The target is a sensory histidine-kinase/response regulator from Legionella, possibly just one domain of it.

Target sequence: MSYPIHILIVEDSEIAQMAIEASLAQHGCIVDVAHDAECALQKAHSHHYDVILMDINLGSGLDGFDLAAQIKSQSVLNKKTSIAAVTSHIEPEYRDKAKAVGMVGYFNKPFTHQHAEKIVGFVKNNQLVRILSHMK

The site combined a strand edge around Val104 to Asn108, neighbouring helical residues Arg95 to Lys99, and a helical stretch from Gln114 to Met135. The binder was a 94-residue miniprotein.

Starting binder: MKLKEFKEKLLKAGDKYIDPKDRKKFKKEFKEDWKLYSSDDPDDEIFLDDNEKSLYLFAFASFLNTLMKYTPLDEEEFEEIAKELRDILKEFVD

Below, residues numbered 95 or higher are the target's, and lower numbers are the binder's. All structures and outcomes were computed predictions, untested by experiment. Each design was built on the template, meaning the best design so far, and compared with it.

The first design combined p.Phe47Ile and p.Phe60Tyr. Loop residue Phe47 had nestled among target Arg95, Ala98, Lys99 and Met103 to Tyr106, while Phe60, in helix 3, touched Leu132. Applied to this binder, the pair was predicted to be detrimental to binding. No reliable pose emerged. Losing the ring at 47 or adding a hydroxyl beside a leucine could each have been responsible.

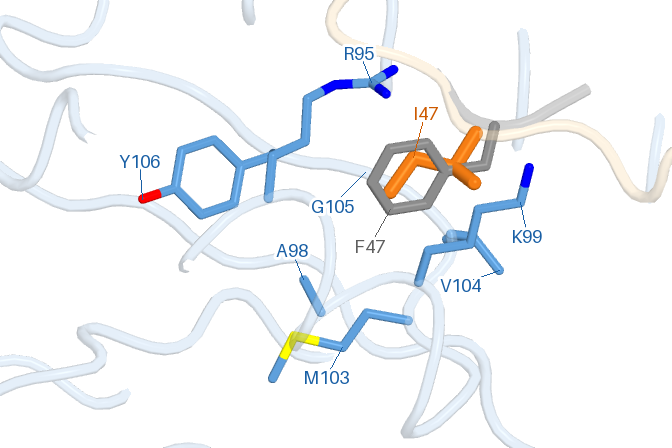
The change p.Phe47Ile beside Arg95, Lys99 and Tyr106, with the old side chain gray, the new one orange and target residues blue. The close-ups each come from a single predicted structure, whose polar contacts are dashed; the text counts only contacts that most of the models share.

Next came p.Tyr37Phe and p.Asp43Glu. Tyr37, in helix 2, had lain against target Lys118, Gly121 and Phe122 and hydrogen-bonded to the backbone there; the Asp43 backbone bonded to Arg95. The predicted call was no difference. Phe37 still covered Gly121 and Phe122, and Glu43 only grazed Arg95, suggesting that the ring mattered more than its hydroxyl.

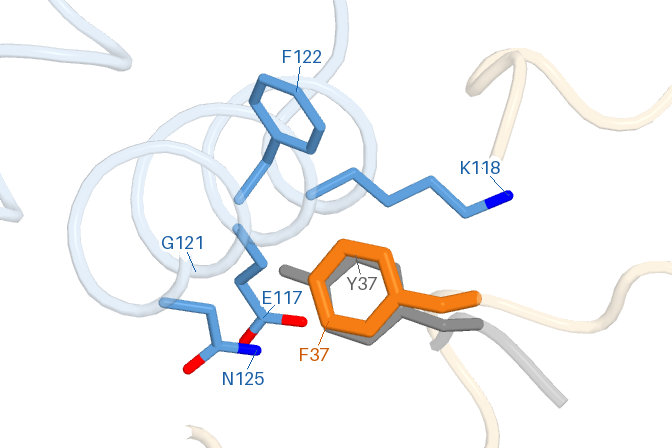
The change p.Tyr37Phe near target Lys118, Gly121 and Phe122.

In helix 3, p.Phe58Arg and p.Phe60Leu replaced rings touching target Phe122 and Asn125, and Leu132, respectively. This variant was a keeper, predicted to bind better, and became the template. Arg58 hydrogen-bonded to Asn125 and Asn126, Leu60 stayed on Leu132, and Asp41 and Asp43 gained salt bridges to Lys118. Arginine's polar tip plausibly suited the asparagines, though neither change was tested alone.

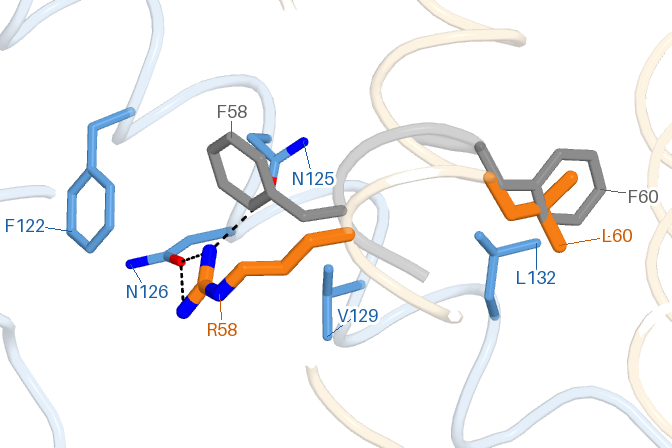
The changes p.Phe58Arg and p.Phe60Leu with target Asn125, Asn126 and Leu132.

Then p.Tyr37Phe was paired with p.Ile46Arg. Tyr37 now touched target Phe122 and Asn125 and bonded to the Gly121 backbone; Ile46, in the binder's strand, rested on Phe107 and Phe122. The pair was predicted to be neutral for binding. Phe37 kept its packing, while Arg46 merely brushed Gly105 and Tyr106. New Glu45 contacts with Asn108 and His115 may have offset the lost hydrophobic contact.

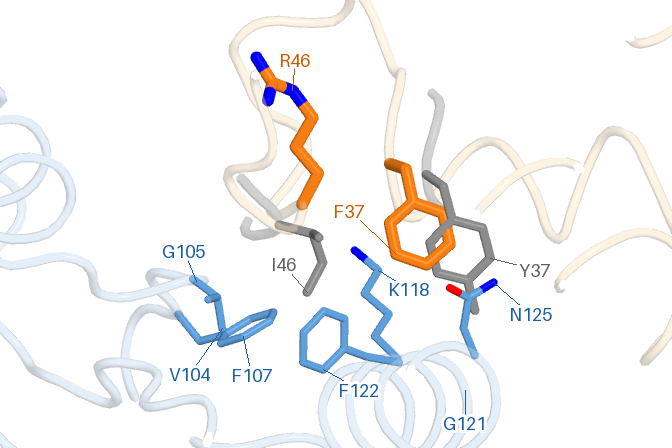
The changes p.Tyr37Phe and p.Ile46Arg near target Gly105, Phe107 and Phe122.

The following design carried p.Tyr37Ser, p.Glu45Arg, p.Ile46Val and p.Ala61Phe. Tyr37 and Ile46 had shared target Phe122, Glu45 paired with the Tyr106 backbone and reached His115 and Lys118, and Ala61 sat against Asn125 and Leu128. The predicted call was much worse, with no dependable pose. Lost packing, reversed charge near Lys118 and crowding at 61 were all possible causes.

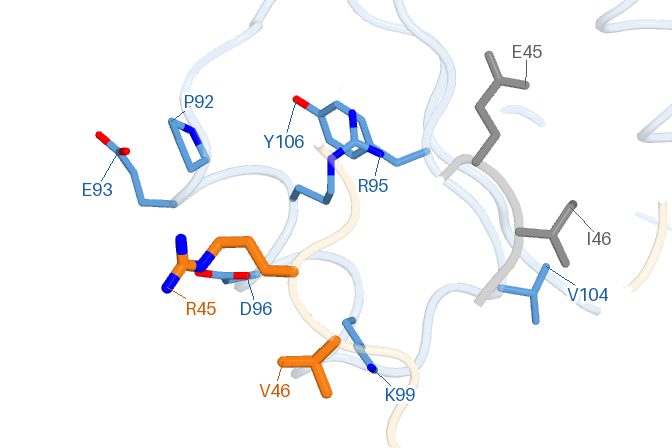
The changes p.Glu45Arg and p.Ile46Val, laid onto the earlier pose, near target Arg95, Val104 and Tyr106.

With p.Leu36Val and p.Ala61Lys, the affected contacts were Leu36 on target Lys118 and Ala61 on Asn125 and Leu128. This variant was one to drop, predicted to bind far worse. The complex could not be modelled with confidence. Lysine may have been too long for alanine's space, and valine is a poor helix former.

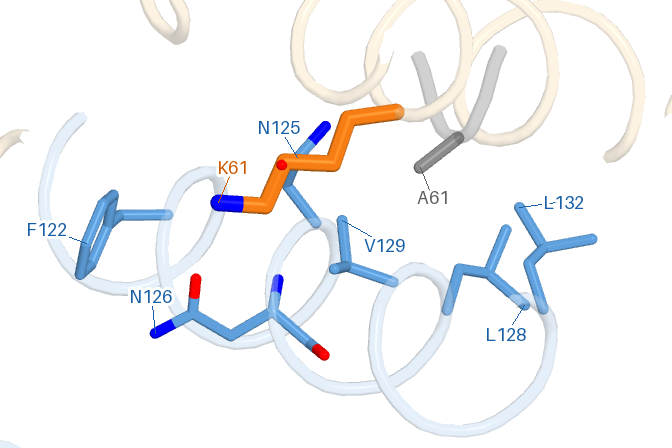
The change p.Ala61Lys, laid onto the earlier pose, beside target Asn125 and Leu128.

The changes p.Tyr37Glu and p.Asp44Arg replaced the ring on target Phe122 and Asn125 and a strand aspartate salt-bridged to Arg95. They were predicted to be strongly detrimental to binding. Glu37 hardly reached Asn125, Arg44 kept only a backbone bond to Arg95, and the salt bridges from Asp41 and Asp43 to Lys118 vanished. Uncovering Phe122 and bringing positive charge to a basic patch probably both cost something.

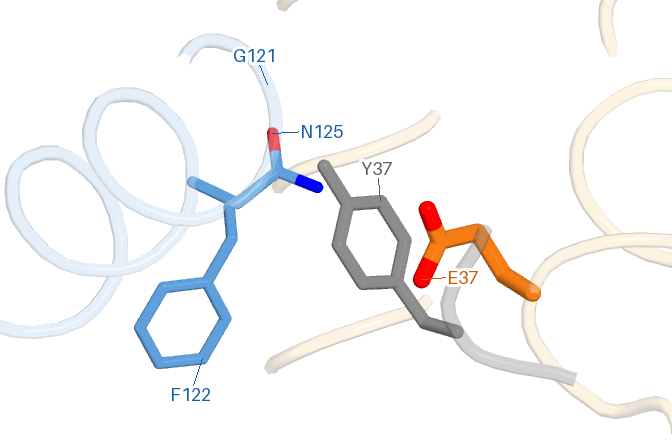
The change p.Tyr37Glu opposite target Gly121, Phe122 and Asn125.

Another design joined p.Tyr37Trp, at the same ring, to p.Asp41Gln, at a loop residue salt-bridged to target Lys118. The predicted call was better, and it became the template. Trp37 spread over Gly121, Phe122 and Asn125. Gln41 made no lasting contact, but Asp44 took up Lys118. Glycine leaves a shallow hollow on a helix, which the broad indole may have filled well.

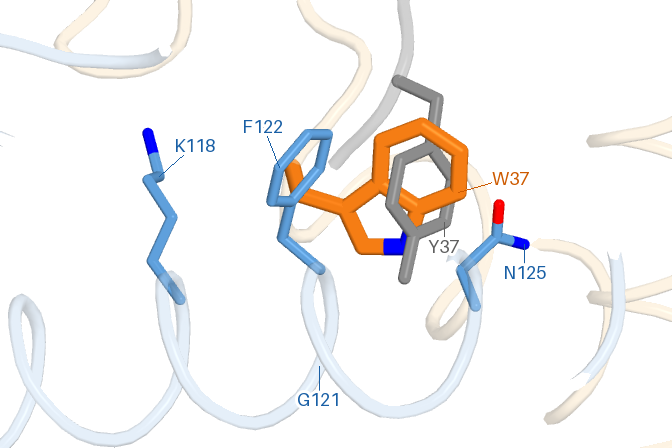
The change p.Tyr37Trp, with the old binder laid onto the new pose, against target Gly121, Phe122 and Asn125.

Next were p.Trp37Tyr, p.Asp43Gln, p.Asn65Lys and p.Arg86Trp. Trp37 had covered that hollow, Asp43 grazed target Arg95, Asn65 touched Leu128, and Arg86, in helix 4, bonded to the backbone of Met135 and Lys136. This variant was a drop, with much poorer predicted binding. Tyr37 kept the packing, Gln43 stayed marginal, Lys65 reached Gly121, Lys124 and Leu128, and Trp86 moved to Leu132. Lysine beside Lys124 may have been unfavorable, and Asp44 lost its bridge to Lys118.

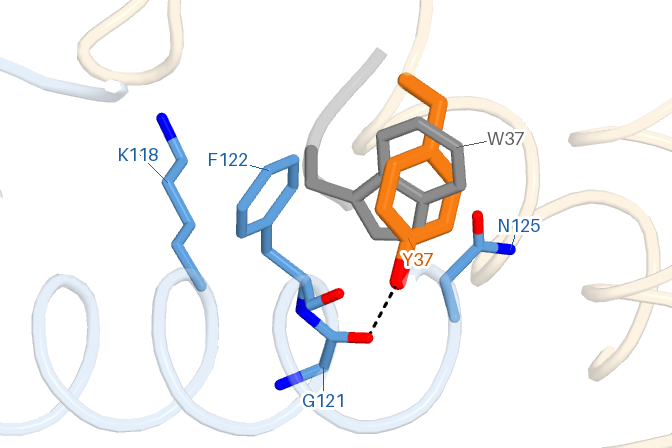
The change p.Trp37Tyr near target Gly121, Phe122 and Asn125.

The set p.Leu36Ile, p.Leu57Phe, p.Arg58Asn and p.Leu64Ala followed. Leu36 had touched target Glu117 and Lys118, Leu57 Val129 and Leu132, and Leu64 Leu132, while Arg58 packed along Phe122 and Val129 and bonded to Asn125 and Asn126. Together the changes were predicted to be very detrimental to binding. Phe57 touched Val129 and Ser133, but Ile36 disengaged, and Asn58 and Ala64 scarcely reached the target. Thinner packing along the helix was the likely cause.

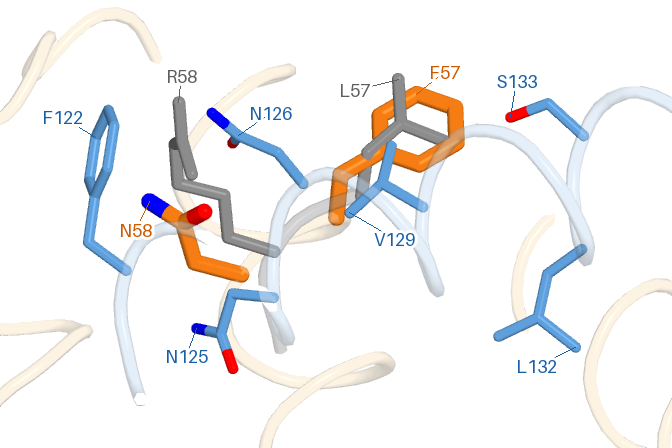
The changes p.Arg58Asn and p.Leu57Phe near target Asn125, Val129 and Ser133.

The pair p.Phe47Asn and p.Arg86Thr altered the ring between target Arg95 and the strand, and the arginine holding Met135 and Lys136. The predicted call was worse. Asn47 kept the backbone bond to Val104 but packed only against Lys99, and Thr86 just brushed Leu132. Backbone pairing apparently could not make up for the lost side-chain contacts.

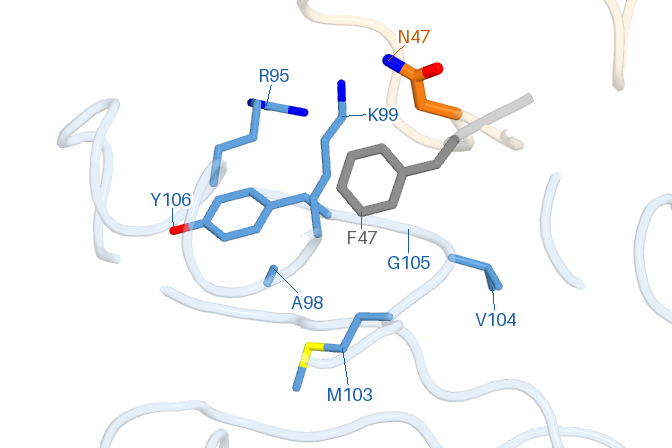
The change p.Phe47Asn among target Arg95, Lys99 and Val104.

Then came p.Trp37Tyr, p.Asp44Gly, p.Arg58Phe and p.Arg86Leu. Trp37 and Arg58 had shared target Phe122 and Asn125, Asp44 bridged to Lys118, and Arg86 held Met135 and Lys136. This variant was a keeper, predicted to bind better, and became the template. Tyr37 touched Phe122, Phe58 covered Phe122, Asn125 and Val129, and Leu86 lay on Leu132 and Met135. The Gly44 backbone bonded to Lys118, Asp43 paired with Asn108, and Glu45 bridged to Arg95. Glycine's flexibility may have extended the strand pairing while leucine added hydrophobic contact, but no change was isolated.

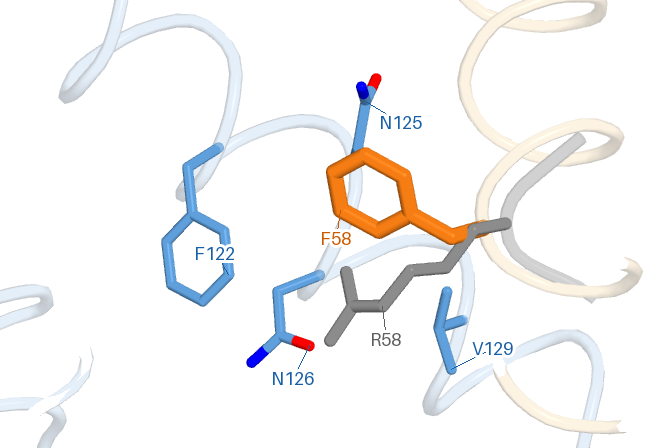
The change p.Arg58Phe against target Phe122, Asn125 and Val129.

In p.Leu60Phe and p.Asn65Phe, rings replaced the leucine on target Leu132 and an asparagine hydrogen-bonded to Asn125 and the Lys124 backbone. They were predicted to be severely detrimental to binding, and no trustworthy pose resulted. Since the starting binder had accommodated Phe60, suspicion fell more on Phe65, whose side chain could not make those bonds.

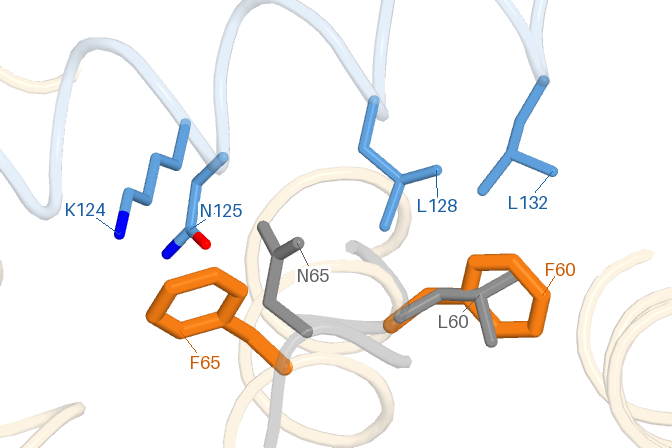
The changes p.Asn65Phe and p.Leu60Phe near target Lys124, Asn125 and Leu132.

The changes p.Ile46Asp and p.Ser62Thr affected the isoleucine on target Phe107 and Phe122 and a serine skimming Asn125. The predicted call was much worse. Asp46 bridged to Lys118 and Thr62 bonded to Asn125, but Tyr37 left Phe122 and Asp43 lost its pairing with Asn108. The new polar bonds seemingly failed to repay this rearrangement.

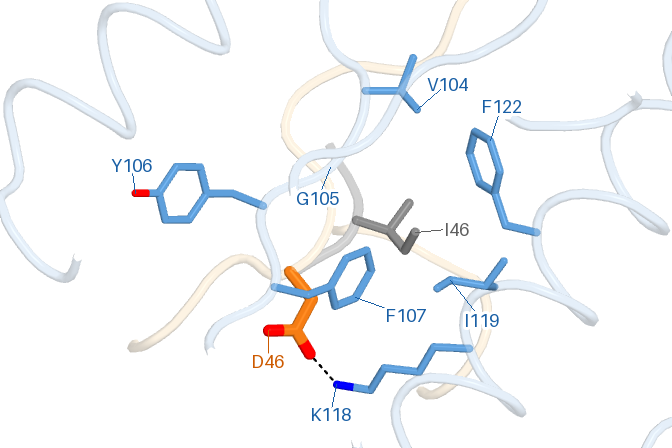
The change p.Ile46Asp near target Phe107, Lys118 and Phe122.

A further design carried p.Glu45Ile, p.Phe47Glu, p.Phe58Tyr and p.Lys83Arg. Glu45 had engaged target Arg95 and the Tyr106 backbone, Phe47 filled its pocket by Val104, Phe58 covered Phe122, Asn125 and Val129, and Lys83 touched Met135. This variant was a drop, predicted to bind far worse. Tyr58 and Arg83 preserved their packing, but Ile45 shifted to Phe107 and Phe122, and Glu47 made only a salt bridge to Lys99. Both residues lost their backbone pairing, suggesting that the strand had slipped.

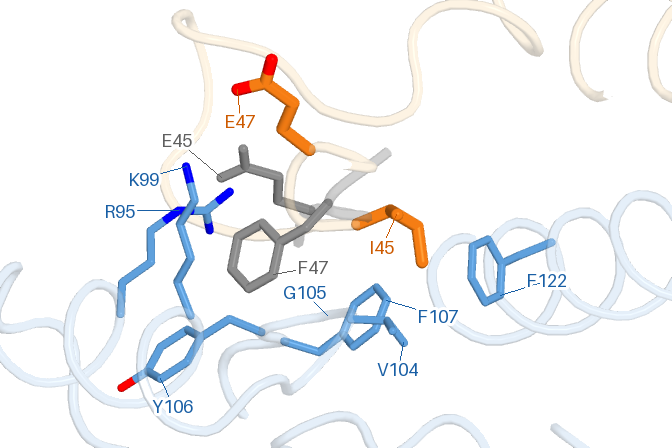
The changes p.Phe47Glu and p.Glu45Ile near target Lys99, Phe107 and Phe122.

With p.Leu60Lys and p.Ser62Glu, charges replaced the leucine on target Leu132 and the serine near Asn125. The pair was predicted to be highly detrimental to binding. No credible pose was found, although burying charge between the helices would plausibly be costly.

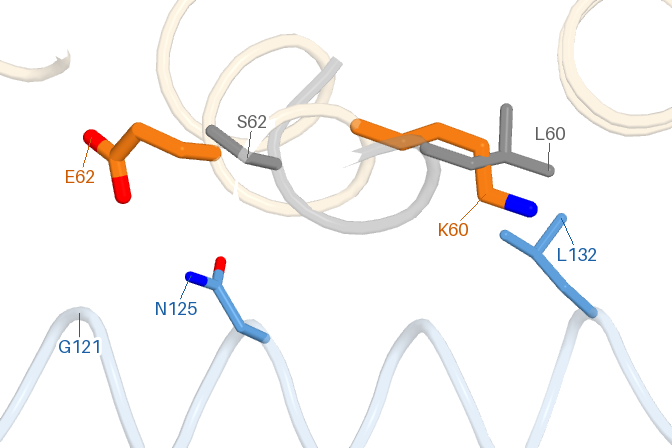
The changes p.Leu60Lys and p.Ser62Glu near target Asn125 and Leu132.

Next came p.Ile46Leu, p.Phe47Leu, p.Asn65His and p.Asp74Met. Ile46 had touched target Phe107 and Phe122, Phe47 occupied its pocket, Asn65 bonded to Lys124 and Asn125, and Asp74 had no stable contact. The predicted call was far worse. Leu46 traded Phe107 for Lys118 and Ile119, Leu47 lost Arg95, His65 lost the bond to Asn125, and Met74 stayed clear. Tyr37 also left Phe122. These modest shifts did not clearly explain so large a decline.

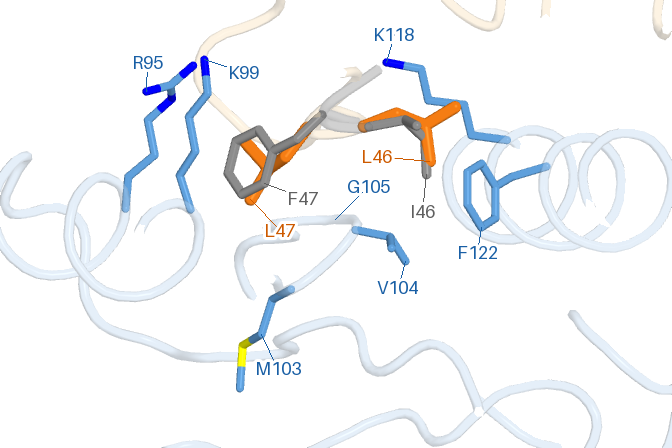
The changes p.Phe47Leu and p.Ile46Leu among target Arg95, Val104, Lys118 and Phe122.

The pair p.Leu36Ser and p.Glu75Arg changed the leucine on target Glu117 and Lys118 and a helix 4 residue with no lasting contact. This variant brought no predicted gain or loss. Ser36 made a backbone bond to Lys118, Arg75 remained uninvolved, and Tyr37 gained a bond to Asn125. Leucine's packing here appeared dispensable.

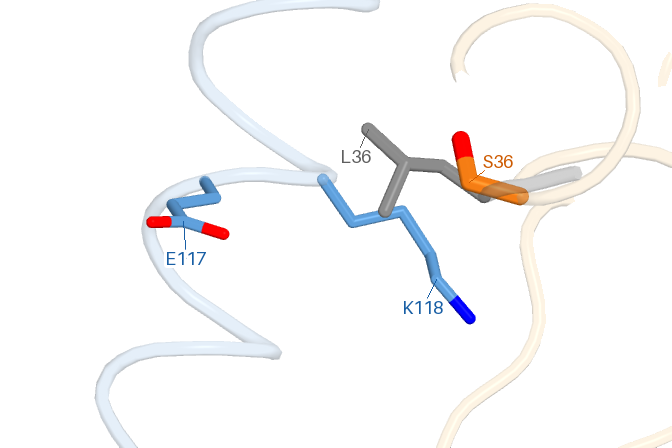
The change p.Leu36Ser beside target Glu117 and Lys118.

The set p.Glu32Arg, p.Glu45Val, p.Lys53Glu and p.Phe58Gln altered Glu32 and Lys53, neither in steady contact, Glu45, which engaged target Arg95 and Tyr106, and Phe58, on Phe122, Asn125 and Val129. It was predicted to be beneficial for binding and became the template. Arg32 bridged to Glu117 and Glu53 to Lys136. Val45, a good strand former, kept the Tyr106 pairing and leaned on Arg95, while Gln58 touched only Val129. Matching charges at the rim probably helped, though the changes were not separated.

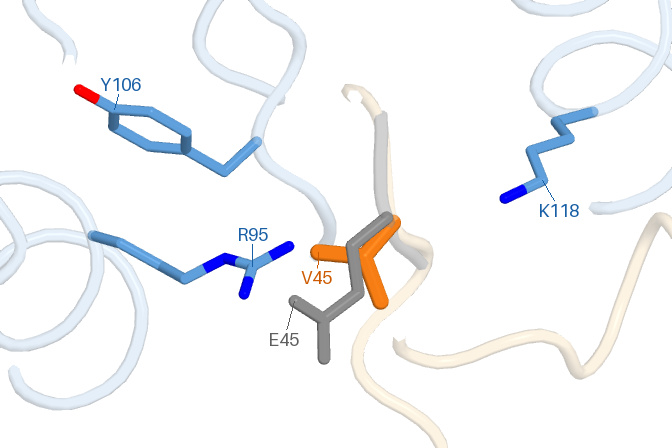
The change p.Glu45Val near target Arg95, Tyr106 and Lys118.

That design was the best overall, predicted to bind far better than the start, with a confidently modelled interface. It carried p.Glu32Arg, p.Asp41Gln, p.Asp44Gly, p.Glu45Val, p.Lys53Glu, p.Phe58Gln, p.Phe60Leu and p.Arg86Leu.

Final binder: MKLKEFKEKLLKAGDKYIDPKDRKKFKKEFKRDWKLYSSDQPDGVIFLDDNEESLYLQALASFLNTLMKYTPLDEEEFEEIAKELLDILKEFVD

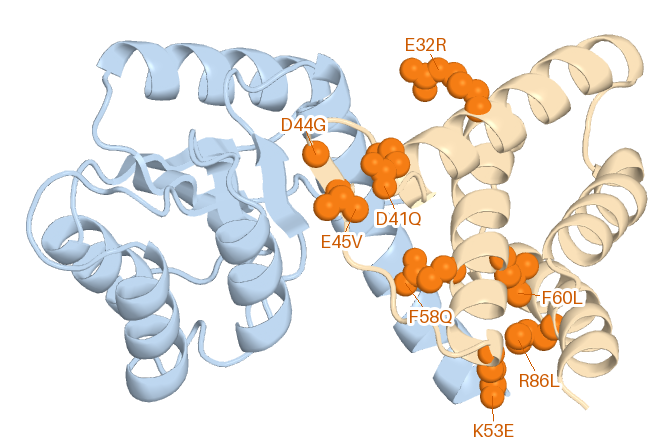
The final complex, with the target pale blue, the binder pale orange and side chains differing from the start as orange spheres.

For this target, the predictions favored a binder strand paired with Val104, Tyr106 and Asn108, with Phe47 in the adjoining pocket and Ile46 on Phe107 and Phe122. Along the target helix they favored an aromatic ring at 37, a small Ala61, a hydrogen-bonding Asn65, and leucines at 57, 60, 64 and 86 against Val129, Leu132 and Met135. At the rim, the best design placed a positive charge opposite Glu117 and a negative one opposite Lys136. Position 58 was permissive, taking arginine, phenylalanine or glutamine in improved designs.

The predictions disfavored designs that removed the ring at 37 or 47, enlarged 61, replaced Asn65, or put aspartate at 46 or lysine at 60, although each of those changes came with others. New salt bridges accompanied a predicted gain when the strand pairing and central packing survived, and a loss when they replaced them.